Reading a nanobody interface one mutation at a time

The surface that this nanobody is modelled to cover is a mixed one. Aromatic and other nonpolar side chains from loops and a strand lie near helices that carry both charged and polar groups. A good partner therefore has to supply greasy contact in some places and hydrogen bonds in others. The target is a TIGR03667 family PPOX class F420-dependent oxidoreductase from Chloroflexota, and the sequence shown may be one domain of it.

Target sequence: MPLLHVYDDRCLQCRWRRDSSEGCGGDRGREDENNCMIDFNSKLGRLAKKHIKSEYFIWLTTVDSTGTPQPRPVWFVWEDDSFLMYSQAKAHKLKHIQRNPQVALHFNTEDDLGEERIIIFSGEAKIDEHCPPAEKNRAYMKKYKSGIARLGATPEQFGNEYSVAVRITPTKLRG
Starting nanobody sequence: DVQLQASGGGSVQAGGSLRLSCVASQNIDDFFSMGWYRQVPGSQRERVALIFGGSTNYAGSVEGRFTISRDNAKNSIYLQMNNLKPEDSAVYYCRAAGFGAYWGQGTQVTVSS

A model of the two together, with the target as the first chain:
């Protein structure tokens, strides 16, 4: 542990295996370390998970080609320790993400009567070419089927229009 | 503030045609959907036509007679109304839906027998 003091000791699972880097699956340390960067069992982490489960939309901030932050609300589900959202292929946010995958996410703050109502993530966004279409994602349809109907669309029409899956892996949580 | 200006109403004989226009004060690509609603005095507004991306939906009573369309360069949507019937008489409102809803002021359509 003394040599690992150079690293953040709150993320001890992130350390490399000292004597056997040969056959341990290569990049296992870095990918396994995503959960170490956010402690979802902390007080703030548990609050964040509660909002992930209950909130209808989240604010996504991307950075445009001039370096300007561009927030907008998005529909999302939580799966595979990440946020999943669907976008139109022509959306500006896709061009932003392809140039700079660093993003922020935050929930609305409705009431300041308690503590820990500010929930902000930093994250890394990428296009996920292996996700099913939105209309075949059961969690997404459970959450948004009525919203899609209010837009005047069928699930299939929505999935055809919002055809690009974007996955955002959160890397930092503050509040 | 989003402003929607509806126009193109008027009086026409049954079987005639009218074209409604709705101009938005901002880029209409910013909305999830846009559409036309109508209201007869003493009744609630009813949905007539919607446009969502490249898809359209119509009320059954107008399908085949009405066509909604979009011109992004003019920040506008249109409703082409053909083969009009007296029961199509109403105030027509345009609506834009994002995470909120915005309404135009309405334009009167009157179809005589």
């Amino acid at each position: 542990m003394p040599l690992l003091h150079v690293y953040d000791d709150r993320c001890l699972q992130c350390r490399w295996r000292r004597d056997s880097s040969e056959g341990c699956g290569g990049d296992r340390g870095r990918e396994d370390e995503n959960n170490c960067m956010i402690d979802f069992n902390s007080k703030l982490g548990r609050l964040a998970k509660k909002h992930i489960k209950s909130e209808y939309f989240i604010w996504l901030t991307t950075v445009d080609s001039t370096g300007t932050p561009q927030p907008r609300p998005v529909w999302f589900v939580w799966e595979d320790d990440s946020f999943l959202m669907y976008s139109q292929a022509k959306a500006h946010k896709l061009k932003h993400i392809q140039r700079n995958p660093q993003v922020a996410l935050h929930f609305n703050t409705e009431d300041d009567l308690g503590e820990e109502r500010i929930i902000i993530f930093s994250g890394e966004a990428k296009i996920d070419e292996h996700c099913p279409p939105a209309e075949k994602n059961r969690a997404y349809m459970k959450k948004y089927k009525s919203g899609i109907a209010r837009l005047g669309a069928t699930p299939e029409q929505f999935g055809n229009e919002y055809s690009v899956a974007v996955r955002i892996t959160p890397t930092k949580l503050r509040g | 503030d989003v402003q929607l200006q509806a126009s193109g109403g008027g009086s026409v004989q049954a079987g005639g045609s009218l074209r409604l226009s709705c101009v938005a004060s901002q880029n209409i690509d910013d909305f999830f959907s846009m559409g036309w609603y109508r209201q007869v005095p003493g009744s609630q507004r009813e949905r007539v036509a919607l446009i969502f991306g490249g898809s359209t939906n119509y009320a059954g009573s107008v399908e085949g007679r009405f066509t909604i369309s979009r011109d992004n360069a003019k920040n506008s949507i249109y409703l082409q109304m053909n083969n009009l019937k007296p029961e199509d008489s109403a105030v027509y409102y345009c609506r834009a839906a994002g995470f909120g809803a915005y309404w135009g002021q309405g334009t009167q359509v009157t179809v005589s027998s």

Residues are numbered sequentially along each chain. On the target, the nonpolar part of the site includes Y56, F57, P73, W75, L151, A153 and F158, while R150, Q157, E161 and Q88 bring charge and polarity. G152 and Y162 complete it. The nanobody can reach this surface with its three variable loops, CDR1, CDR2 and CDR3.

Structures and binding effects alike are computed predictions here, not laboratory measurements. Each step tests a mutation on the parent, meaning the best design so far, and a mutation is carried forward only if it is predicted to improve on that parent. The starting nanobody is the first parent, and the model cannot place it on the target with confidence, so early explanations lean on general chemistry.

1. In silico, S33D should lower affinity for the target, so the parent is unchanged. Position 33 is in CDR1 of the binder, where D replaces a small, neutral, polar side chain with a negatively charged one. Neither version is placed reliably, so no contact can be said to be lost. A possible reason is the cost of burying a charge at an interface.

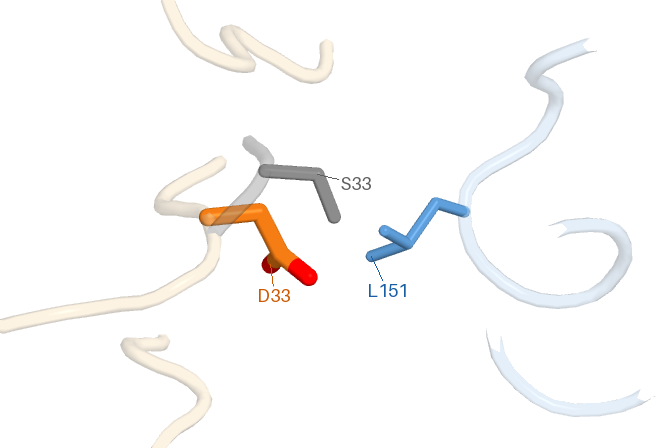
Close-up of S33D on the binder, with the old side chain in gray, the new one in orange and target residue L151 in blue. These views use one predicted model apiece and draw its polar contacts as dashes; only those that persist from model to model count as bonds in the text.

2. Checked F52P in silico; it looks like a binder downgrade, and F52 stays. This residue belongs to CDR2. The mutation swaps a large aromatic side chain for a compact ring that ties back to the backbone. Both placements are uncertain, so the contacts cannot settle the matter, but proline's stiffening of the loop may contribute.

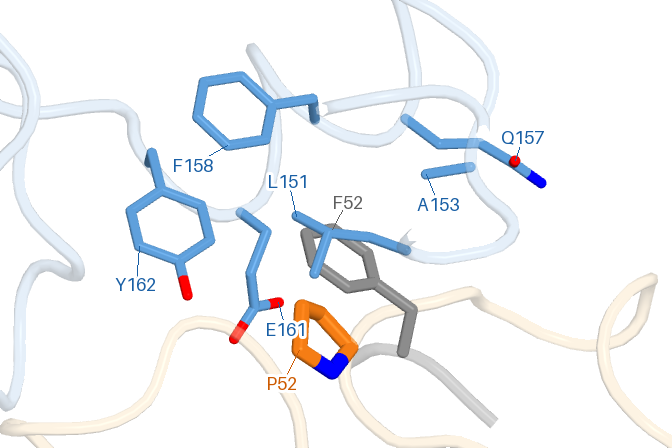
Close-up of F52P in CDR2, with target residues L151, A153, Q157, F158, E161 and Y162.

3. Interface score for F52R against the target: likely worse than the parent's, so the binder keeps F52. The same CDR2 position now receives a long, positively charged side chain in place of a nonpolar one. There is still no dependable placement before or after. The added charge, which is costly to strip of water, is a plausible cause.

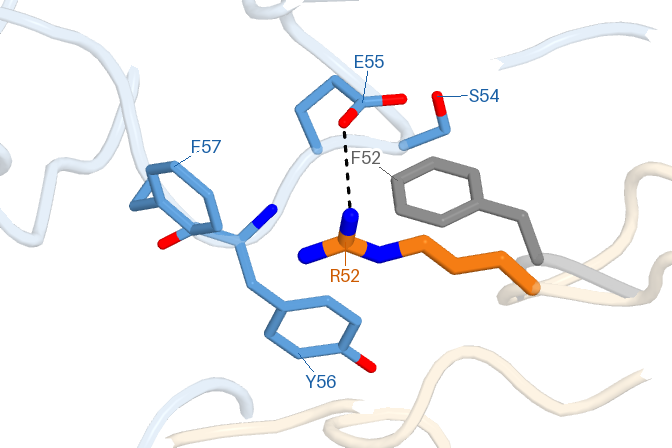
Close-up of F52R, with the old binder laid onto the new pose and target residues S54, E55, Y56 and F57 drawn.

4. In silico, S33K should lower affinity for the target, and S33 is retained in CDR1. Here the small neutral side chain becomes long and positively charged, the opposite charge to the one tried in the first step. The model again gives no trustworthy contacts for either version. Since both charges are predicted to hurt, the position may simply prefer a small, uncharged residue.

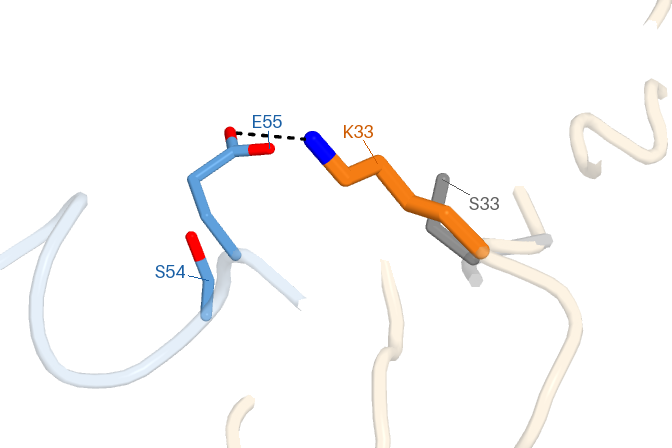
Close-up of S33K, with the old binder laid onto the new pose and target residues S54 and E55 drawn.

5. Checked F99L in silico; it looks like a binder downgrade, so F99 remains in the parent. This is a CDR3 residue, and the mutation keeps it nonpolar while removing its aromatic ring. With neither pose certain, the partners of the side chain are unknown at this stage. The loss of the ring's broad, flat surface is a reasonable suspect.

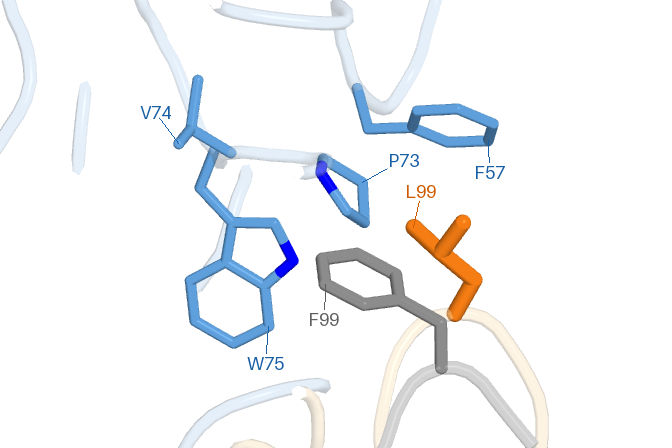
Close-up of F99L in CDR3, with target residues F57, P73, V74 and W75.

6. Interface score for F52Y against the target: likely worse than the parent's, and F52 is kept once more. Y is the closest relative of F, with the same ring plus a hydroxyl group. The placement is unclear on both sides of the comparison. If the surroundings of this CDR2 side chain are mostly nonpolar, the extra polar group could be the problem.

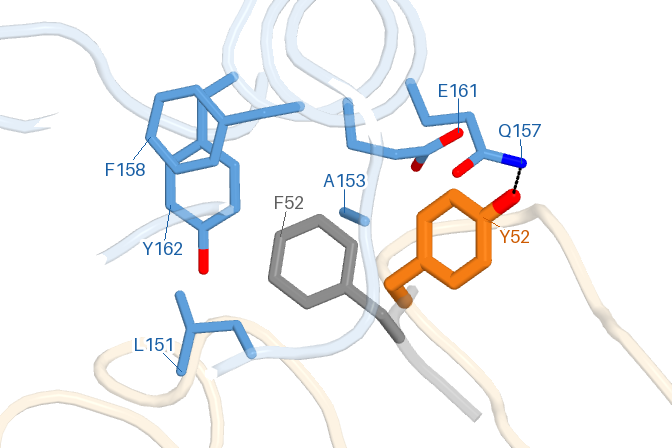
Close-up of F52Y, with target residues L151, A153, Q157, F158, E161 and Y162.

7. In silico, G53Q should lower affinity for the target, leaving G53 in place. This CDR2 glycine has no side chain, and Q gives it a long, polar one. No reliable contacts are available for either version. One inference is that the added bulk is hard to accommodate here, though the model does not show a specific clash.

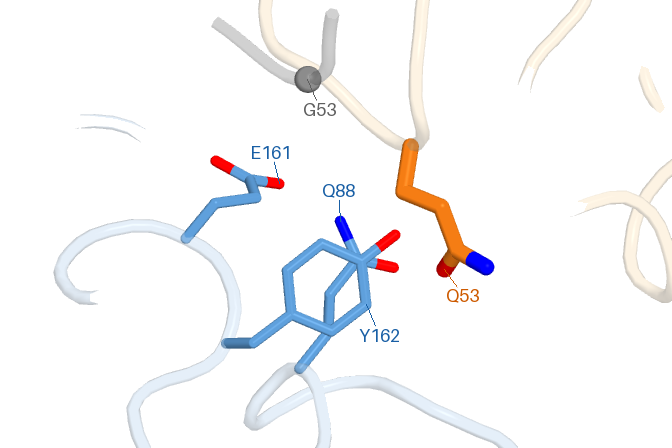
Close-up of G53Q, with target residues Q88, E161 and Y162.

8. Checked N57H in silico; it looks like a binder upgrade, and the new parent carries H57. The mutation is near the end of CDR2 and replaces a small polar side chain with a larger, aromatic one that is also polar. N57 had no confidently modelled contacts, whereas H57 rests against the target's Q157. The larger ring probably offers that glutamine more surface to lie against.

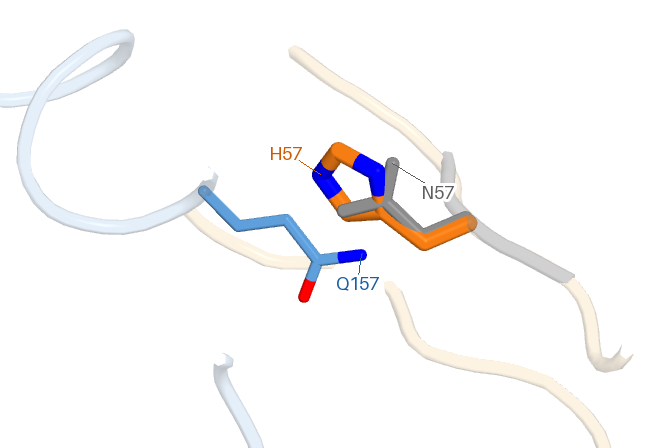
Close-up of N57H, with the old binder laid onto the new pose and target residue Q157 drawn.

9. Interface score for G54A against the target: likely equal to the parent's, so the mutation is not carried forward. In CDR2, G54 forms a hydrogen bond through its backbone to the target's E161, and A54 does the same. The mutation adds only a methyl group. Keeping that backbone bond fits the unchanged prediction.

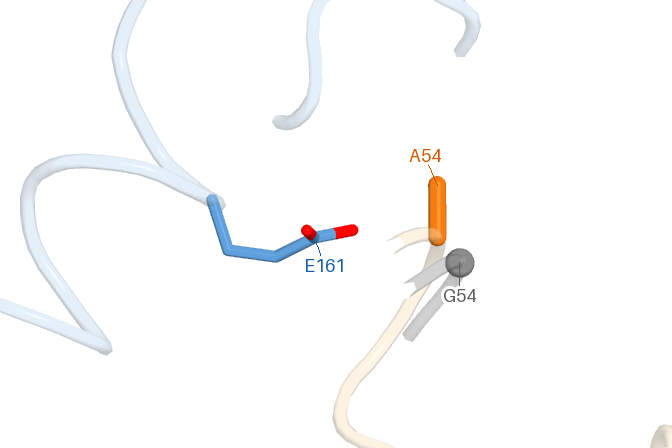
Close-up of G54A, with target residue E161.

10. In silico, F52D should lower affinity for the target by a large margin, and the parent keeps F52. That side chain is now seen packing against the target's L151, A153, Q157, F158, E161 and Y162. With D52, the model no longer offers a trustworthy pose. A negative charge is a poor substitute for a greasy side chain in this pocket, all the more so beside the negatively charged E161.

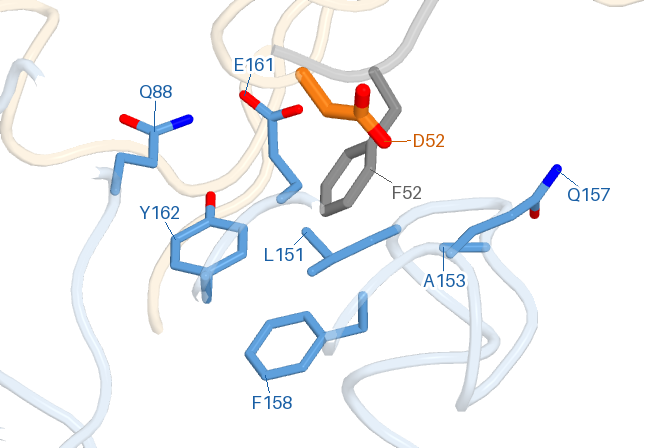
Close-up of F52D, with target residues Q88, L151, A153, Q157, F158, E161 and Y162.

11. Checked F52W in silico; it looks like a severe binder downgrade, so F52 holds its place. The parent's side chain touches the same six target residues, from L151 to Y162, but confidence in the pose disappears with W52. Tryptophan is aromatic and largely nonpolar, so polarity is not the obvious objection. Its greater size may be, if the space around this CDR2 position is limited.

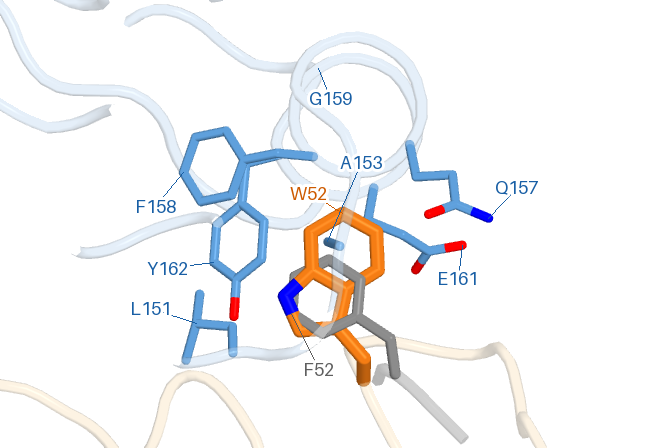
Close-up of F52W, with target residues L151, A153, Q157, F158, G159, E161 and Y162.

12. Interface score for T56I against the target: likely better than the parent's, and I56 joins H57 in the new parent. This CDR2 mutation trades a polar side chain for a nonpolar one. Neither T56 nor I56 keeps a steady contact with the target, so the interface does not explain the predicted gain. An indirect effect is possible, but nothing in the contacts confirms it.

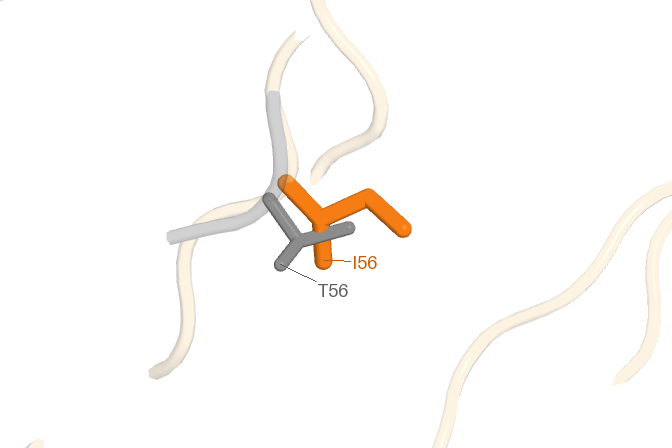
Close-up of T56I in CDR2, where no target residue is close enough to be drawn.

13. In silico, F52N should lower affinity for the target dramatically, and the parent stays as it is. F52 still packs on L151, A153, Q157, F158, E161 and Y162 of the target. N is smaller and polar but uncharged, and the pose with N52 is not reliable. Loss of nonpolar packing is the likeliest reason, which suggests that a side chain here can fail without carrying a charge.

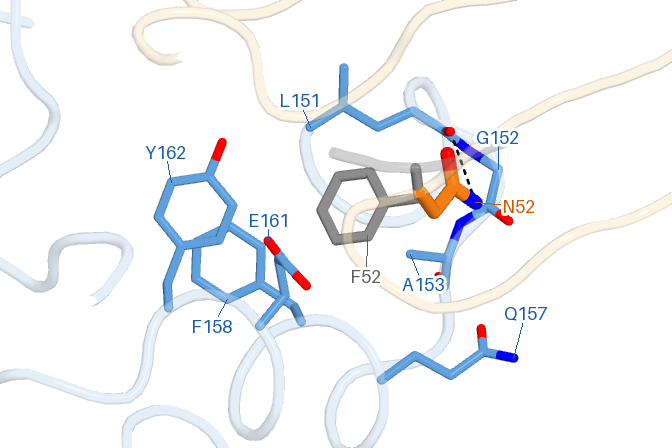
Close-up of F52N, with target residues L151, G152, A153, Q157, F158, E161 and Y162.

14. Checked G53T in silico; it looks like a binder downgrade, so G53 remains in CDR2. The glycine has only slight contact with the target's Q88 and E161, while T53 makes a hydrogen bond to E161. The prediction worsens despite that new bond. As with the longer Q tried earlier, the cost of adding a side chain may outweigh what it gains.

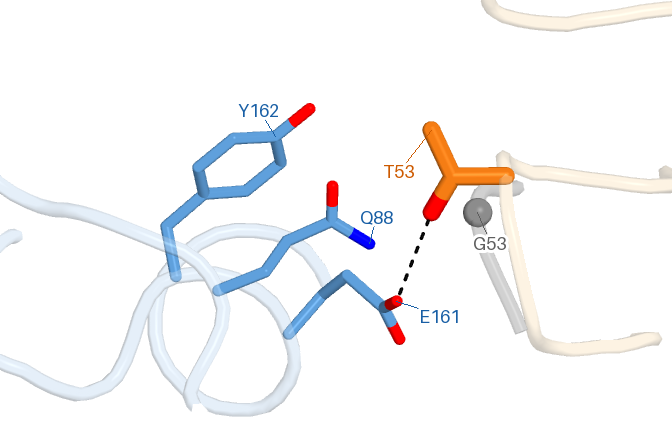
Close-up of G53T, with target residues Q88, E161 and Y162.

15. Interface score for H57N against the target: likely worse than the parent's, so H57 stays. This mutation restores the original CDR2 residue, now alongside I56. Packing on the target's Q157 dwindles to a light touch, and the binder's R47 loses its hydrogen bond to the same glutamine. F99 gains packing on F57 and W75, but this does not rescue the prediction. The smaller N probably covers Q157 less well.

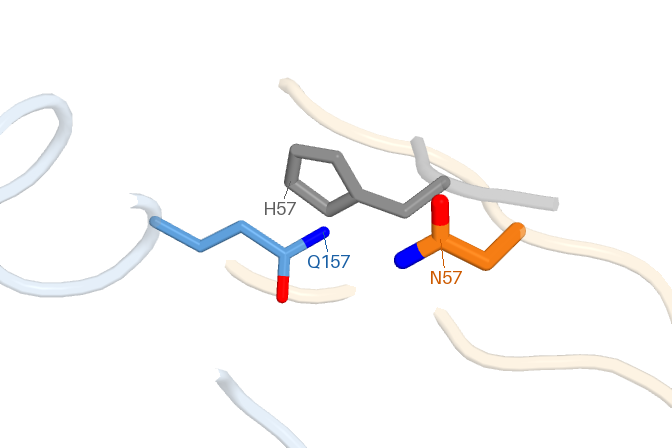
Close-up of H57N, with target residue Q157.

16. In silico, F52L should raise affinity for the target by a large margin, and L52 enters the parent. In CDR2, L52 still packs on the target's L151, A153, Q157, E161 and Y162, giving up only F158. Elsewhere on the binder, S33 now packs on L151, and the backbones of S55 and G98 form hydrogen bonds to E161 and R150. A smaller side chain that remains nonpolar may fit better and let neighboring loops settle closer.

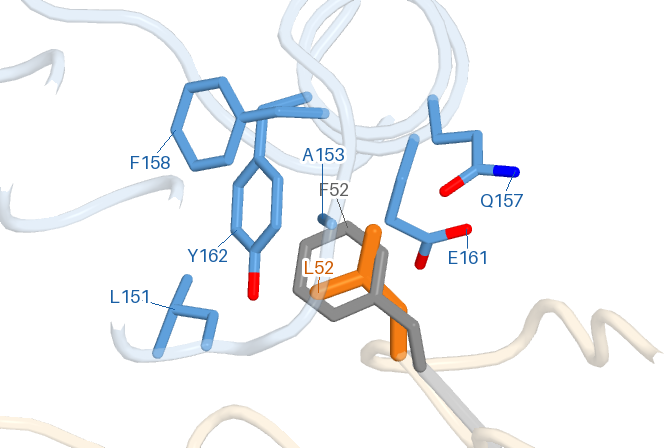
Close-up of F52L, with target residues L151, A153, Q157, F158, E161 and Y162.

The best design overall is the starting nanobody with F52L/T56I/N57H. It is predicted to bind far better than the start, and its modelled interface is moderately confident.

Final nanobody sequence: DVQLQASGGGSVQAGGSLRLSCVASQNIDDFFSMGWYRQVPGSQRERVALILGGSIHYAGSVEGRFTISRDNAKNSIYLQMNNLKPEDSAVYYCRAAGFGAYWGQGTQVTVSS

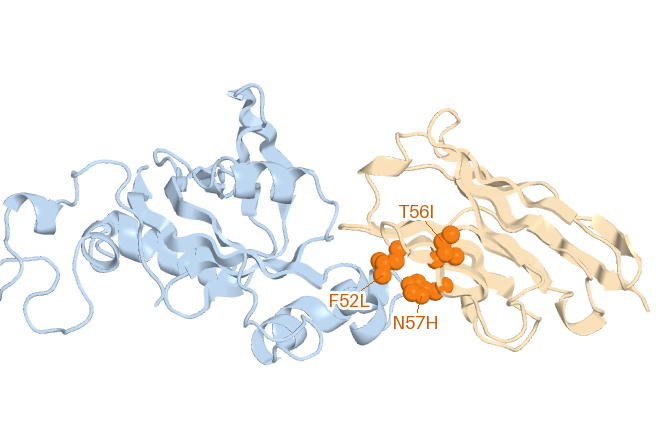
The whole final complex, with the target in pale blue, the binder in pale orange and the side chains that differ from the start shown as orange spheres.

What this target wants from a binder

The predictions favor a nonpolar, mid-sized side chain at position 52, in the middle of CDR2. L is the best found, ahead of F. The bulkier W, the polar Y and N, the charged D and R, and the rigid P are all predicted to be worse than F. Greasiness alone is therefore not enough; size and shape seem to matter too.

Close by, position 57 favors H over N, a preference seen in both directions and matched by fuller contact with the target's Q157. Position 53 favors bare glycine, since both Q and T are predicted to hurt, even though T gains a hydrogen bond. Position 54 tolerates A, and its backbone bond to E161 survives. In the final model S55 bonds to E161 too, through both its backbone and its side chain. I is favored over T at position 56, but for reasons the contacts leave open.

In CDR1, position 33 favors a small, neutral side chain: S packs on L151 and hydrogen-bonds to its backbone in the final model, while D and K are both predicted to weaken binding. In CDR3, position 99 favors an aromatic. F99 lies against the target's Y56, F57, P73 and W75, and L is the only replacement tried.

Other binder residues appear to help hold the interface, though none was mutated. F32 packs on W75 and L151, and L50 on G152 and A153. R47 hydrogen-bonds to Q157 and to the backbone of G152, while R95 bonds to the backbone of R150. A97 and A101 add small nonpolar contacts at R150. Keeping them is a cautious choice rather than a tested rule.

In short, the predictions favor compact greasy packing around L151 and A153, an aromatic against the target's own aromatic patch, and hydrogen bonds to E161, Q157 and R150. They advise against charge at positions 33 and 52, and against added side chains at position 53. A new hydrogen bond is no guarantee of a better design, and an improvement need not come from a residue that touches the target.